Mutating an antibody Fv against ribosomal protein uL29

The target was uL29, a protein of the large ribosomal subunit, from Myxococcota. The site was a mostly helical surface of charged, polar and hydrophobic side chains, with an adjoining loop. All structures and shifts in binding came from prediction, not measurement.

Target sequence: MKATEIRERSDAELVELENELRDQLIRLSVAKATQRIGNTAQLSRIRRDIARVKTVARERQLGFEGGRRPEASSEEVNS

Starting Fv: VH: EVTLKESGPALVKPTQTLTLTCTFSGFSLDSAVVGVGWIRQPPGKALEWLANIWGEDFESYNPSLKNRLTISKDTSKNQVVLTMTNMDPVDTATYYCARVRAGRFNVWGQGTMVTVSS VL: DIQMTQSPSSLSASVGDRVTITCLASEDISNRLAWYQQKPGKAPKLLIYAASTLQSGVPSRFSGSGSGTDYTLTISSLQPEDFATYYCQQYLSFLPTFGGGTKVEIK

A model of the two together, with the target as the first chain:
Amino acid sequence: MKATEIRERSDAELVELENELRDQLIRLSVAKATQRIGNTAQLSRIRRDIARVKTVARERQLGFEGGRRPEASSEEVNS
Amino acid sequence: EVTLKESGPALVKPTQTLTLTCTFSGFSLDSAVVGVGWIRQPPGKALEWLANIWGEDFESYNPSLKNRLTISKDTSKNQVVLTMTNMDPVDTATYYCARVRAGRFNVWGQGTMVTVSS
Amino acid sequence: DIQMTQSPSSLSASVGDRVTITCLASEDISNRLAWYQQKPGKAPKLLIYAASTLQSGVPSRFSGSGSGTDYTLTISSLQPEDFATYYCQQYLSFLPTFGGGTKVEIK
């Protein structure tokens, strides 16, 4: 997943995306144990995507890089 | 808008190979959390999962059928293809493709009925 | 394989009734459970995922609960459009399995 695609997501979408990537990592681990599906490249790519999502979320917390911060413009638009 | 549509033959003879194509739009197979899966349903019976494929060419198969199934993708055409060998009358079912989100099927095609008979 | 046992296989109910459908997994699935609604001649529709999270656009009269091996779909006040067959599905592993279905009919 490209970093530009991650940066286009809202804060709520980044939280959901991280949770889904971690859940997929768990499912791959279970599949490896039961189906002998062992592909370390797939696991490494999921871990990399998690790290990228966390990096973008951290940058927004610190106000760096064009990460989107929710603005109080009209109620309920966001968040 | 996310859509999926199944295409393939309505009638197949026993022992033949079934090839089904899922054509989708509104999303890409470009991450480990988004995929396409195939599920079938014999008339009046429960849903049975067949196979999944994700954006990194990771795939999984129903263990009861894995020797008969192949799933592949053509990202240039937004298509996923399921091949099932050695068809039998018990394989008569409606076949669905669906978008996989992590492990759940959140958008489904309309299904295509495949009848296996002489 | 993780087996999903769904009960009852069918039930009859009236509009306004509270309906409860149970799904039992053969091992702990850690809330990786989805519920689907299917009307005759139509594809299934996702209602609930992660055991209790309502899919967008699904009415709030639907709810999911449970943990471990025991999960429940509840319809708090049955409506005419809710007469359908309901399926549970586990997604703990890459080998998802469905329950046998519960047909909800008008009494």
């Amino acid at each position: 997943m490209k970093a530009t695609e991650i940066r286009e997501r809202s804060d709520a979408e980044l939280v959901e995306l991280e949770n889904e990537l971690r859940d997929q990592l768990i499912r791959l681990s279970v599949a490896k144990a039961t189906q002998r599906i062992g592909n370390t490249a797939q696991l490494s790519r999921i871990r990399r995507d998690i790290a990228r999502v966390k990096t973008v979320a951290r940058e927004r917390q610190l106000g760096f890089e064009g990460g989107r911060r929710p603005e109080a413009s009209s109620e309920e638009v966001n968040s | 808008e996310v859509t999926l549509k199944e295409s393939g033959p309505a009638l197949v003879k026993p022992t033949q190979t079934l090839t089904l194509t899922c054509t989708f739009s509104g999303f890409s197979l470009d991450s480990a959390v988004v995929g396409v899966g195939w599920i079938r349903q014999p008339p009046g019976k429960a849903l049975e999962w067949l196979a999944n494929i994700w954006g990194e060419d990771f795939e999984s198969y129903n263990p009861s059928l894995k020797n008969r199934l192949t799933i592949s993708k053509d990202t240039s055409k937004n298509q996923v293809v399921l091949t099932m060998t050695n068809m039998d009358p018990v394989d008569t079912a409606t076949y669905y493709c669906a978008r996989v989100r992590a492990g759940r099927f959140n958008v489904w095609g309309q299904g295509t009925m495949v009848t296996v008979s002489s | 394989d993780i087996q999903m046992t769904q009960s009852p296989s069918s039930l009859s109910a009236s509009v306004g009734d509270r309906v409860t459908i149970t799904c039992l997994a053969s091992e702990d699935i850690s809330n990786r459970l989805a519920w689907y609604q299917q009307k005759p001649g139509k594809a299934p529709k996702l209602l609930i995922y992660a055991a209790s999270t309502l899919q967008s656009g699904v009415p709030s009269r639907f709810s999911g609960s449970g943990s471990g091996t025991d999960y429940t779909l509840t319809i708090s006040s049955l409506q005419p459009e809710d007469f359908a067959t309901y399926y549970c599905q586990q997604y703990l592993s890459f080998l998802p399995t469905f329950g046998g279905g519960t047909k909800v009919e008008i009494k």

Numbering ran sequentially along each chain. Antibody residues are marked heavy or light, and the rest belong to the target. The baseline was the best design so far, initially the starting Fv.

Trial 1 made heavy G103→S and R104→T in CDR-H3. The glycine had grazed R27, and the arginine had formed a salt bridge with E20. The model judged the variant less likely to bind. It gave no reliable pose, though losing a charge pair was a plausible cost.

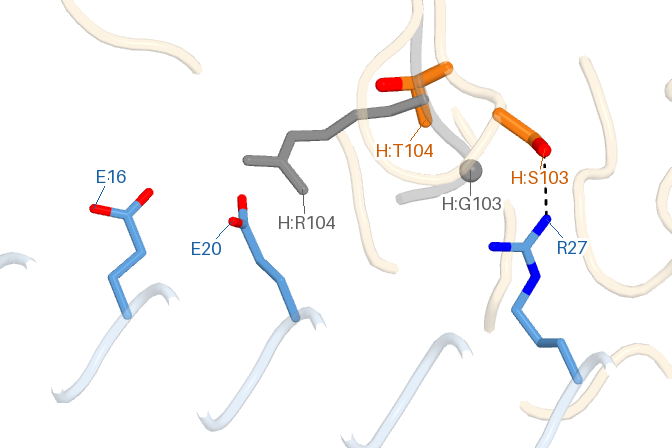
Heavy G103→S and R104→T near E16, E20 and R27, with old side chains gray, new ones orange and target residues blue. Dashes in these pictures mark polar contacts in a single prediction; the discussion ignores those that don't recur across predictions.

Trial 2 made light Y91→R and F94→P in CDR-L3. The tyrosine had brushed R27, while the phenylalanine lay against R27, L28 and A31. Predicted binding became less likely, and the pose was uncertain. Arginine may have repelled R27, or proline may have bent the loop and surrendered hydrophobic contact.

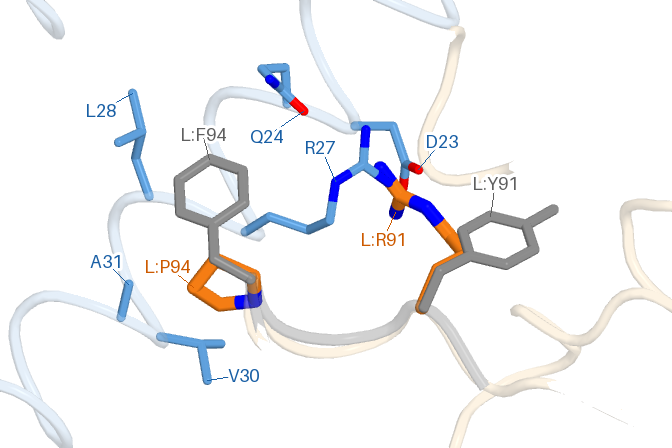
Light Y91→R and F94→P, overlaid on the earlier pose, near R27, L28 and A31.

Trial 3 paired heavy A32→S with heavy R101→H. The alanine, in CDR-H1, had touched I46 and hydrogen-bonded to Q24 through the backbone; the arginine had been salt-bridged to E20. This design was less likely to bind, by the model, and could not be placed confidently. A mostly neutral histidine would probably pair poorly with E20, and serine might suit I46 less well.

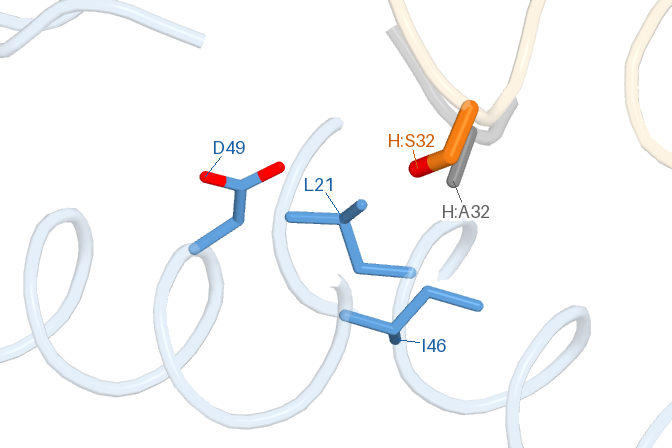
Heavy A32→S beside L21, I46 and D49.

Trial 4 combined heavy N106→D, at a position without steady target contact, and light S93→N, where serine had just reached R27. The computed likelihood of binding fell. No dependable pose emerged, and the sparse original contacts did not explain the drop.

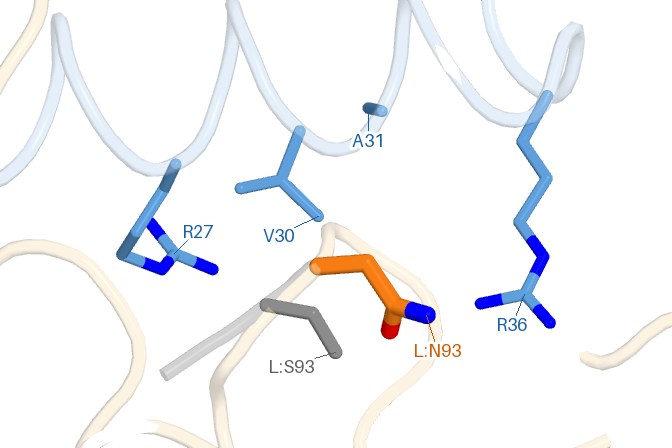
Light S93→N near R27, V30, A31 and R36.

Trial 5 made light F94→M and P96→D. The phenylalanine had covered R27, L28 and A31, and the proline had no lasting contact. The model rated the pair more likely to bind, and both entered the baseline. Methionine stayed against R27 and L28, aspartate formed a salt bridge with R27, and light S93 gained a backbone hydrogen bond to R27. Better pairing of that arginine may have helped, although neither mutation was tested alone.

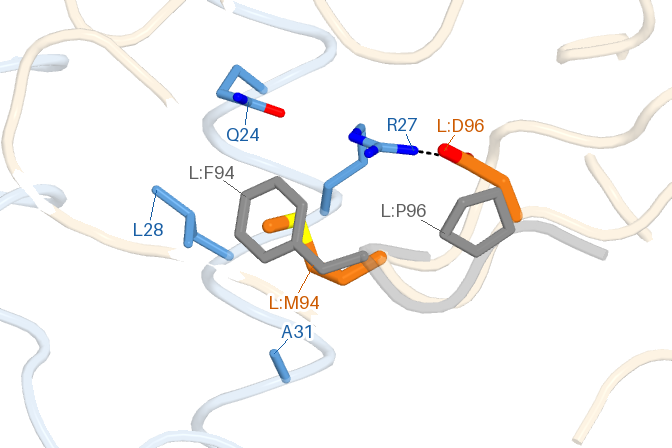
Light F94→M and P96→D with Q24, R27, L28 and A31.

Trial 6 made heavy W54→N and A102→W. In the baseline, the tryptophan had lightly touched Q24 and R27, and the alanine had rested on E20. Binding became far less likely by the model, with no trustworthy pose. Tryptophan may have overfilled the alanine's space, or removing the ring from CDR-H2 may have unsettled that loop.

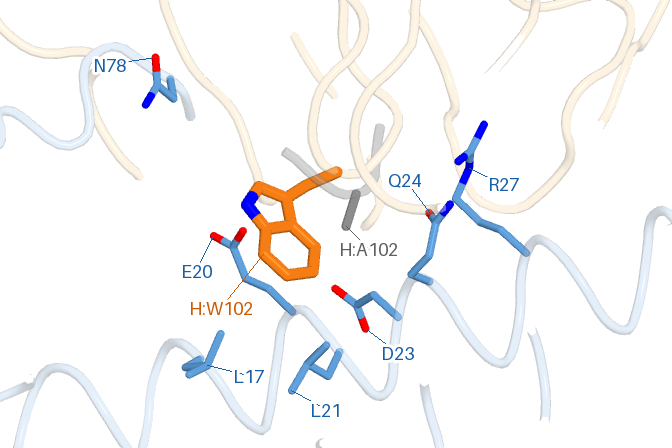
Heavy A102→W among E20, L21, D23, Q24 and R27.

Trial 7 made light Y49→M and L95→F. The framework tyrosine had hydrogen-bonded to E16, and the leucine had leaned on R36. The variant was predicted to be about as likely to bind, so the baseline stood. Methionine scarcely reached E16, phenylalanine kept the R36 contact, and heavy A102 gained a backbone hydrogen bond to R27. The loss and gain may have been minor or offsetting.

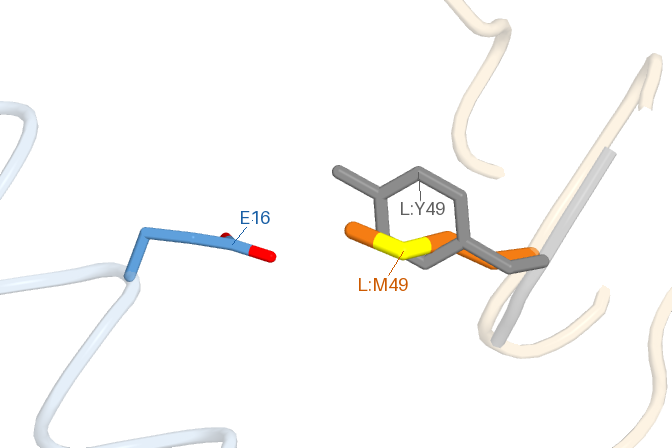
Light Y49→M beside E16.

Trial 8 tested heavy V33→T alone, where valine had sat against E20 and L21. The modelled chance of binding hardly moved, and valine stayed. Threonine kept both contacts, probably because it has a similar branched shape, and the backbone bond between heavy A102 and R27 appeared again.

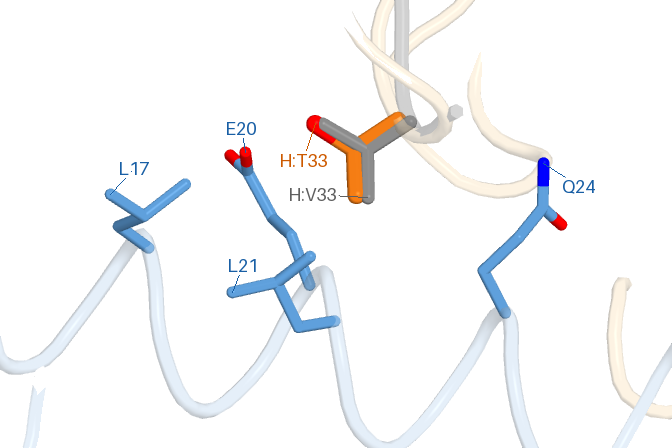
Heavy V33→T with L17, E20, L21 and Q24.

Trial 9 tested heavy F58→L in CDR-H2, where the ring had contacted L28 and Q42. The model found binding neither more nor less likely, and the mutation was not kept. Leucine reached the same residues, suggesting that the contact did not require an aromatic ring.

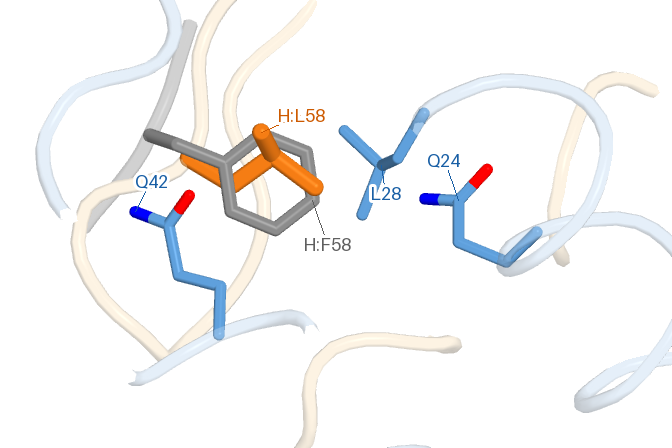
Heavy F58→L near Q24, L28 and Q42.

Trial 10 made heavy F58→R and G103→L, replacing that same ring and the glycine at the edge of R27. The result was far less likely to bind, by the model, and its placement was unresolved. A charge beside hydrophobic L28 may have been costly, as may a bulky leucine in CDR-H3.

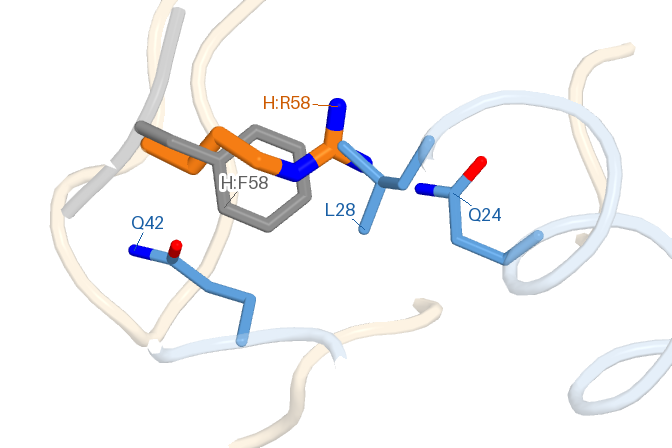
Heavy F58→R, overlaid on the earlier pose, near Q24, L28 and Q42.

Trial 11 combined heavy A32→L and light L95→D. The alanine had met Q24 and I46, and the outgoing leucine had lain against R36. Binding was predicted to be more likely, and this became the baseline. Heavy L32 kept the alanine's contacts and extended to Q42, light D95 formed a salt bridge with R36, and heavy A102 regained its backbone bond to R27. Fuller packing and charge pairing could each have contributed.

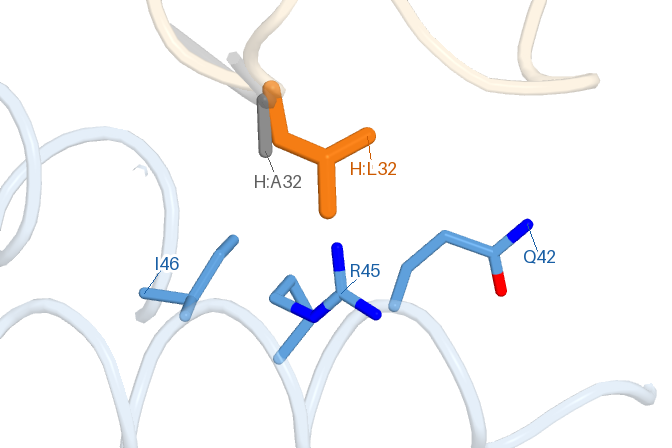
Heavy A32→L beside Q42, R45 and I46.

Trial 12 made heavy Y61→S and G103→N, at residues that had only skimmed R36 and R27, respectively. The computed likelihood of binding held roughly level, and neither was adopted. Serine stayed marginal, while asparagine settled against R27. That arginine gained a backbone bond with light L92 but lost those with heavy A102 and light S93, along with its salt bridge to light D96. Heavy E56 gained a backbone bond to Q42, and heavy R101 came near the like-charged R9. These exchanges apparently balanced.

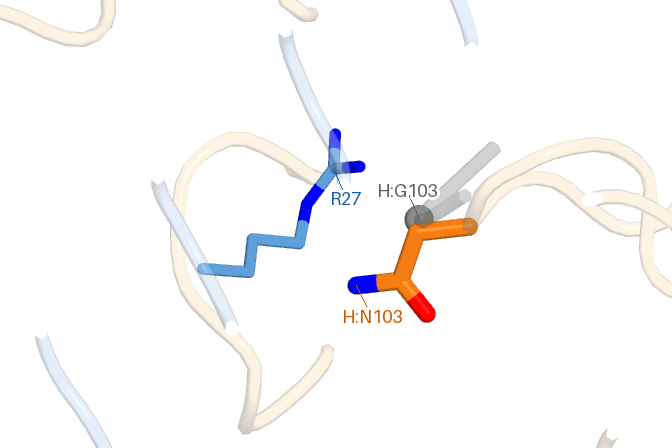
Heavy G103→N next to R27.

Trial 13 made heavy L32→A and light M94→F, restoring the starting residues. Leucine had contacted Q24, Q42 and I46, and methionine R27 and L28. The model considered the variant less likely to bind, and the baseline held. Alanine lost Q42, while phenylalanine added A31. Reduced packing at Q42 was a possible cause, but it could not be separated from the ring's effect.

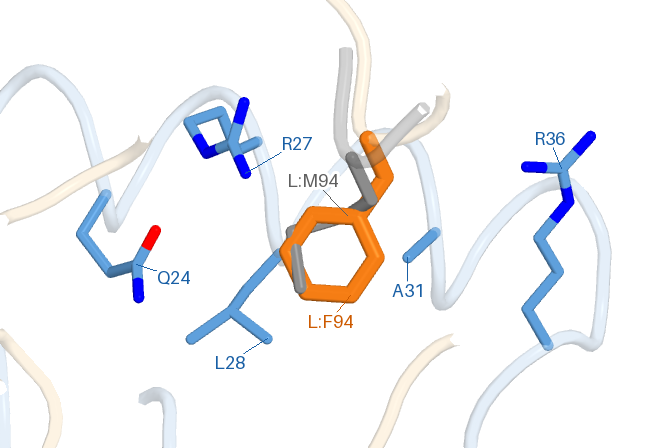
Light M94→F with Q24, R27, L28, A31 and R36.

Trial 14 repeated heavy F58→L on the current baseline, where the ring still lay against L28 and Q42. This time the design was more likely to bind, by the model, and the mutation was carried forward. Leucine kept only L28. Heavy A102 gained packing against Q24 and light M94 against A31, while light D95 lost its salt bridge to R36. With heavy L32 now covering Q42, the smaller side chain may have let the interface settle in a way unavailable in trial 9.

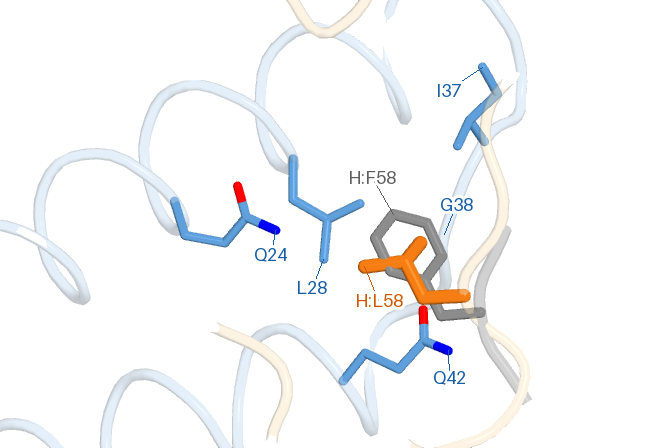
Heavy F58→L near Q24, L28, I37, G38 and Q42.

Trial 15 made light M94→Y and D95→L. Methionine had rested against R27 and A31, and aspartate had hydrogen-bonded to Q35. The model made binding far less likely, and both were dropped. Tyrosine contacted L28 and A31 but not R27, and leucine traded the Q35 bond for contact with R36. Heavy A102 lost its packing against Q24, although heavy L58 reached Q42 and heavy R104 formed a salt bridge with E16. The rigid ring or the missing polar contact may have shifted the fit.

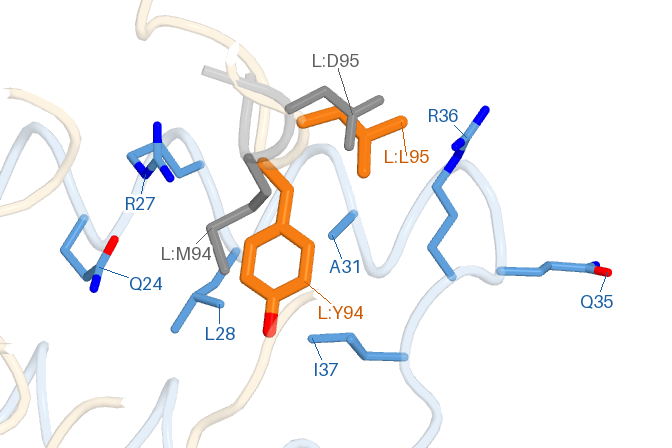
Light M94→Y and D95→L among R27, L28, A31, Q35 and R36.

Trial 16 combined heavy V33→W and light S93→W. Valine had fitted against E20 and L21, and serine had shared a backbone hydrogen bond with R27. The variant came out far less likely to bind in the model, which offered no firm pose. Tryptophan was probably too large at one or both positions.

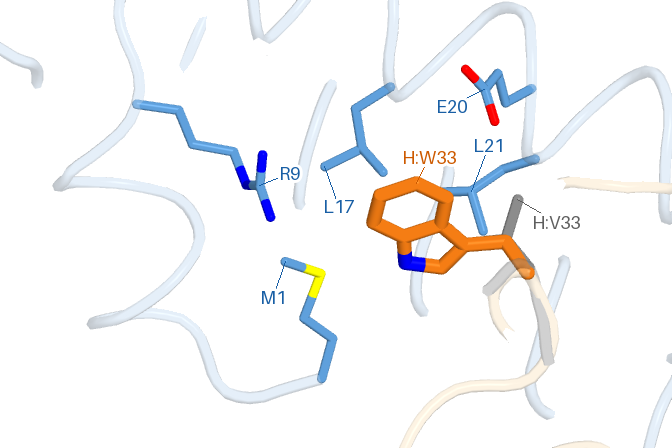
Heavy V33→W near R9, L17, E20 and L21.

The best design was the baseline from trial 14, carrying heavy A32→L and F58→L with light F94→M, L95→D and P96→D. By the model, it was far more likely to bind than the starting Fv, though its predicted interface was only moderately confident.

Final Fv: VH: EVTLKESGPALVKPTQTLTLTCTFSGFSLDSLVVGVGWIRQPPGKALEWLANIWGEDLESYNPSLKNRLTISKDTSKNQVVLTMTNMDPVDTATYYCARVRAGRFNVWGQGTMVTVSS VL: DIQMTQSPSSLSASVGDRVTITCLASEDISNRLAWYQQKPGKAPKLLIYAASTLQSGVPSRFSGSGSGTDYTLTISSLQPEDFATYYCQQYLSMDDTFGGGTKVEIK

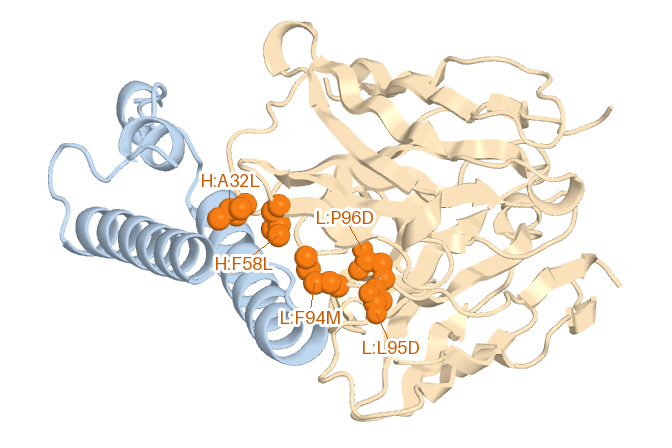
The final complex, with the target pale blue, the Fv pale orange and side chains that differ from the start as orange spheres.

Overall, the predictions favored complementary charges around moderately sized hydrophobic side chains. Heavy R101 and R104 paired with E20, light R32 with D23, and heavy E56 with R45, though the last two pairings were never varied. R27 was held by light D96 and by backbone bonds involving heavy A102 and light Y91 and S93, while light D95 offered Q35 a polar partner. For packing, the model preferred leucine at heavy 32 against Q42 and I46, a small branched residue at heavy 33, flexible methionine at light 94 and, in the later background, leucine at heavy 58 against L28.

The predictions disfavored designs that removed either arginine facing E20, put tryptophan at heavy 33, heavy 102 or light 93, placed arginine at heavy 58 or light 91, or replaced light M94 with an aromatic ring. Each of those warnings came from paired mutations, so the responsible position remained an inference.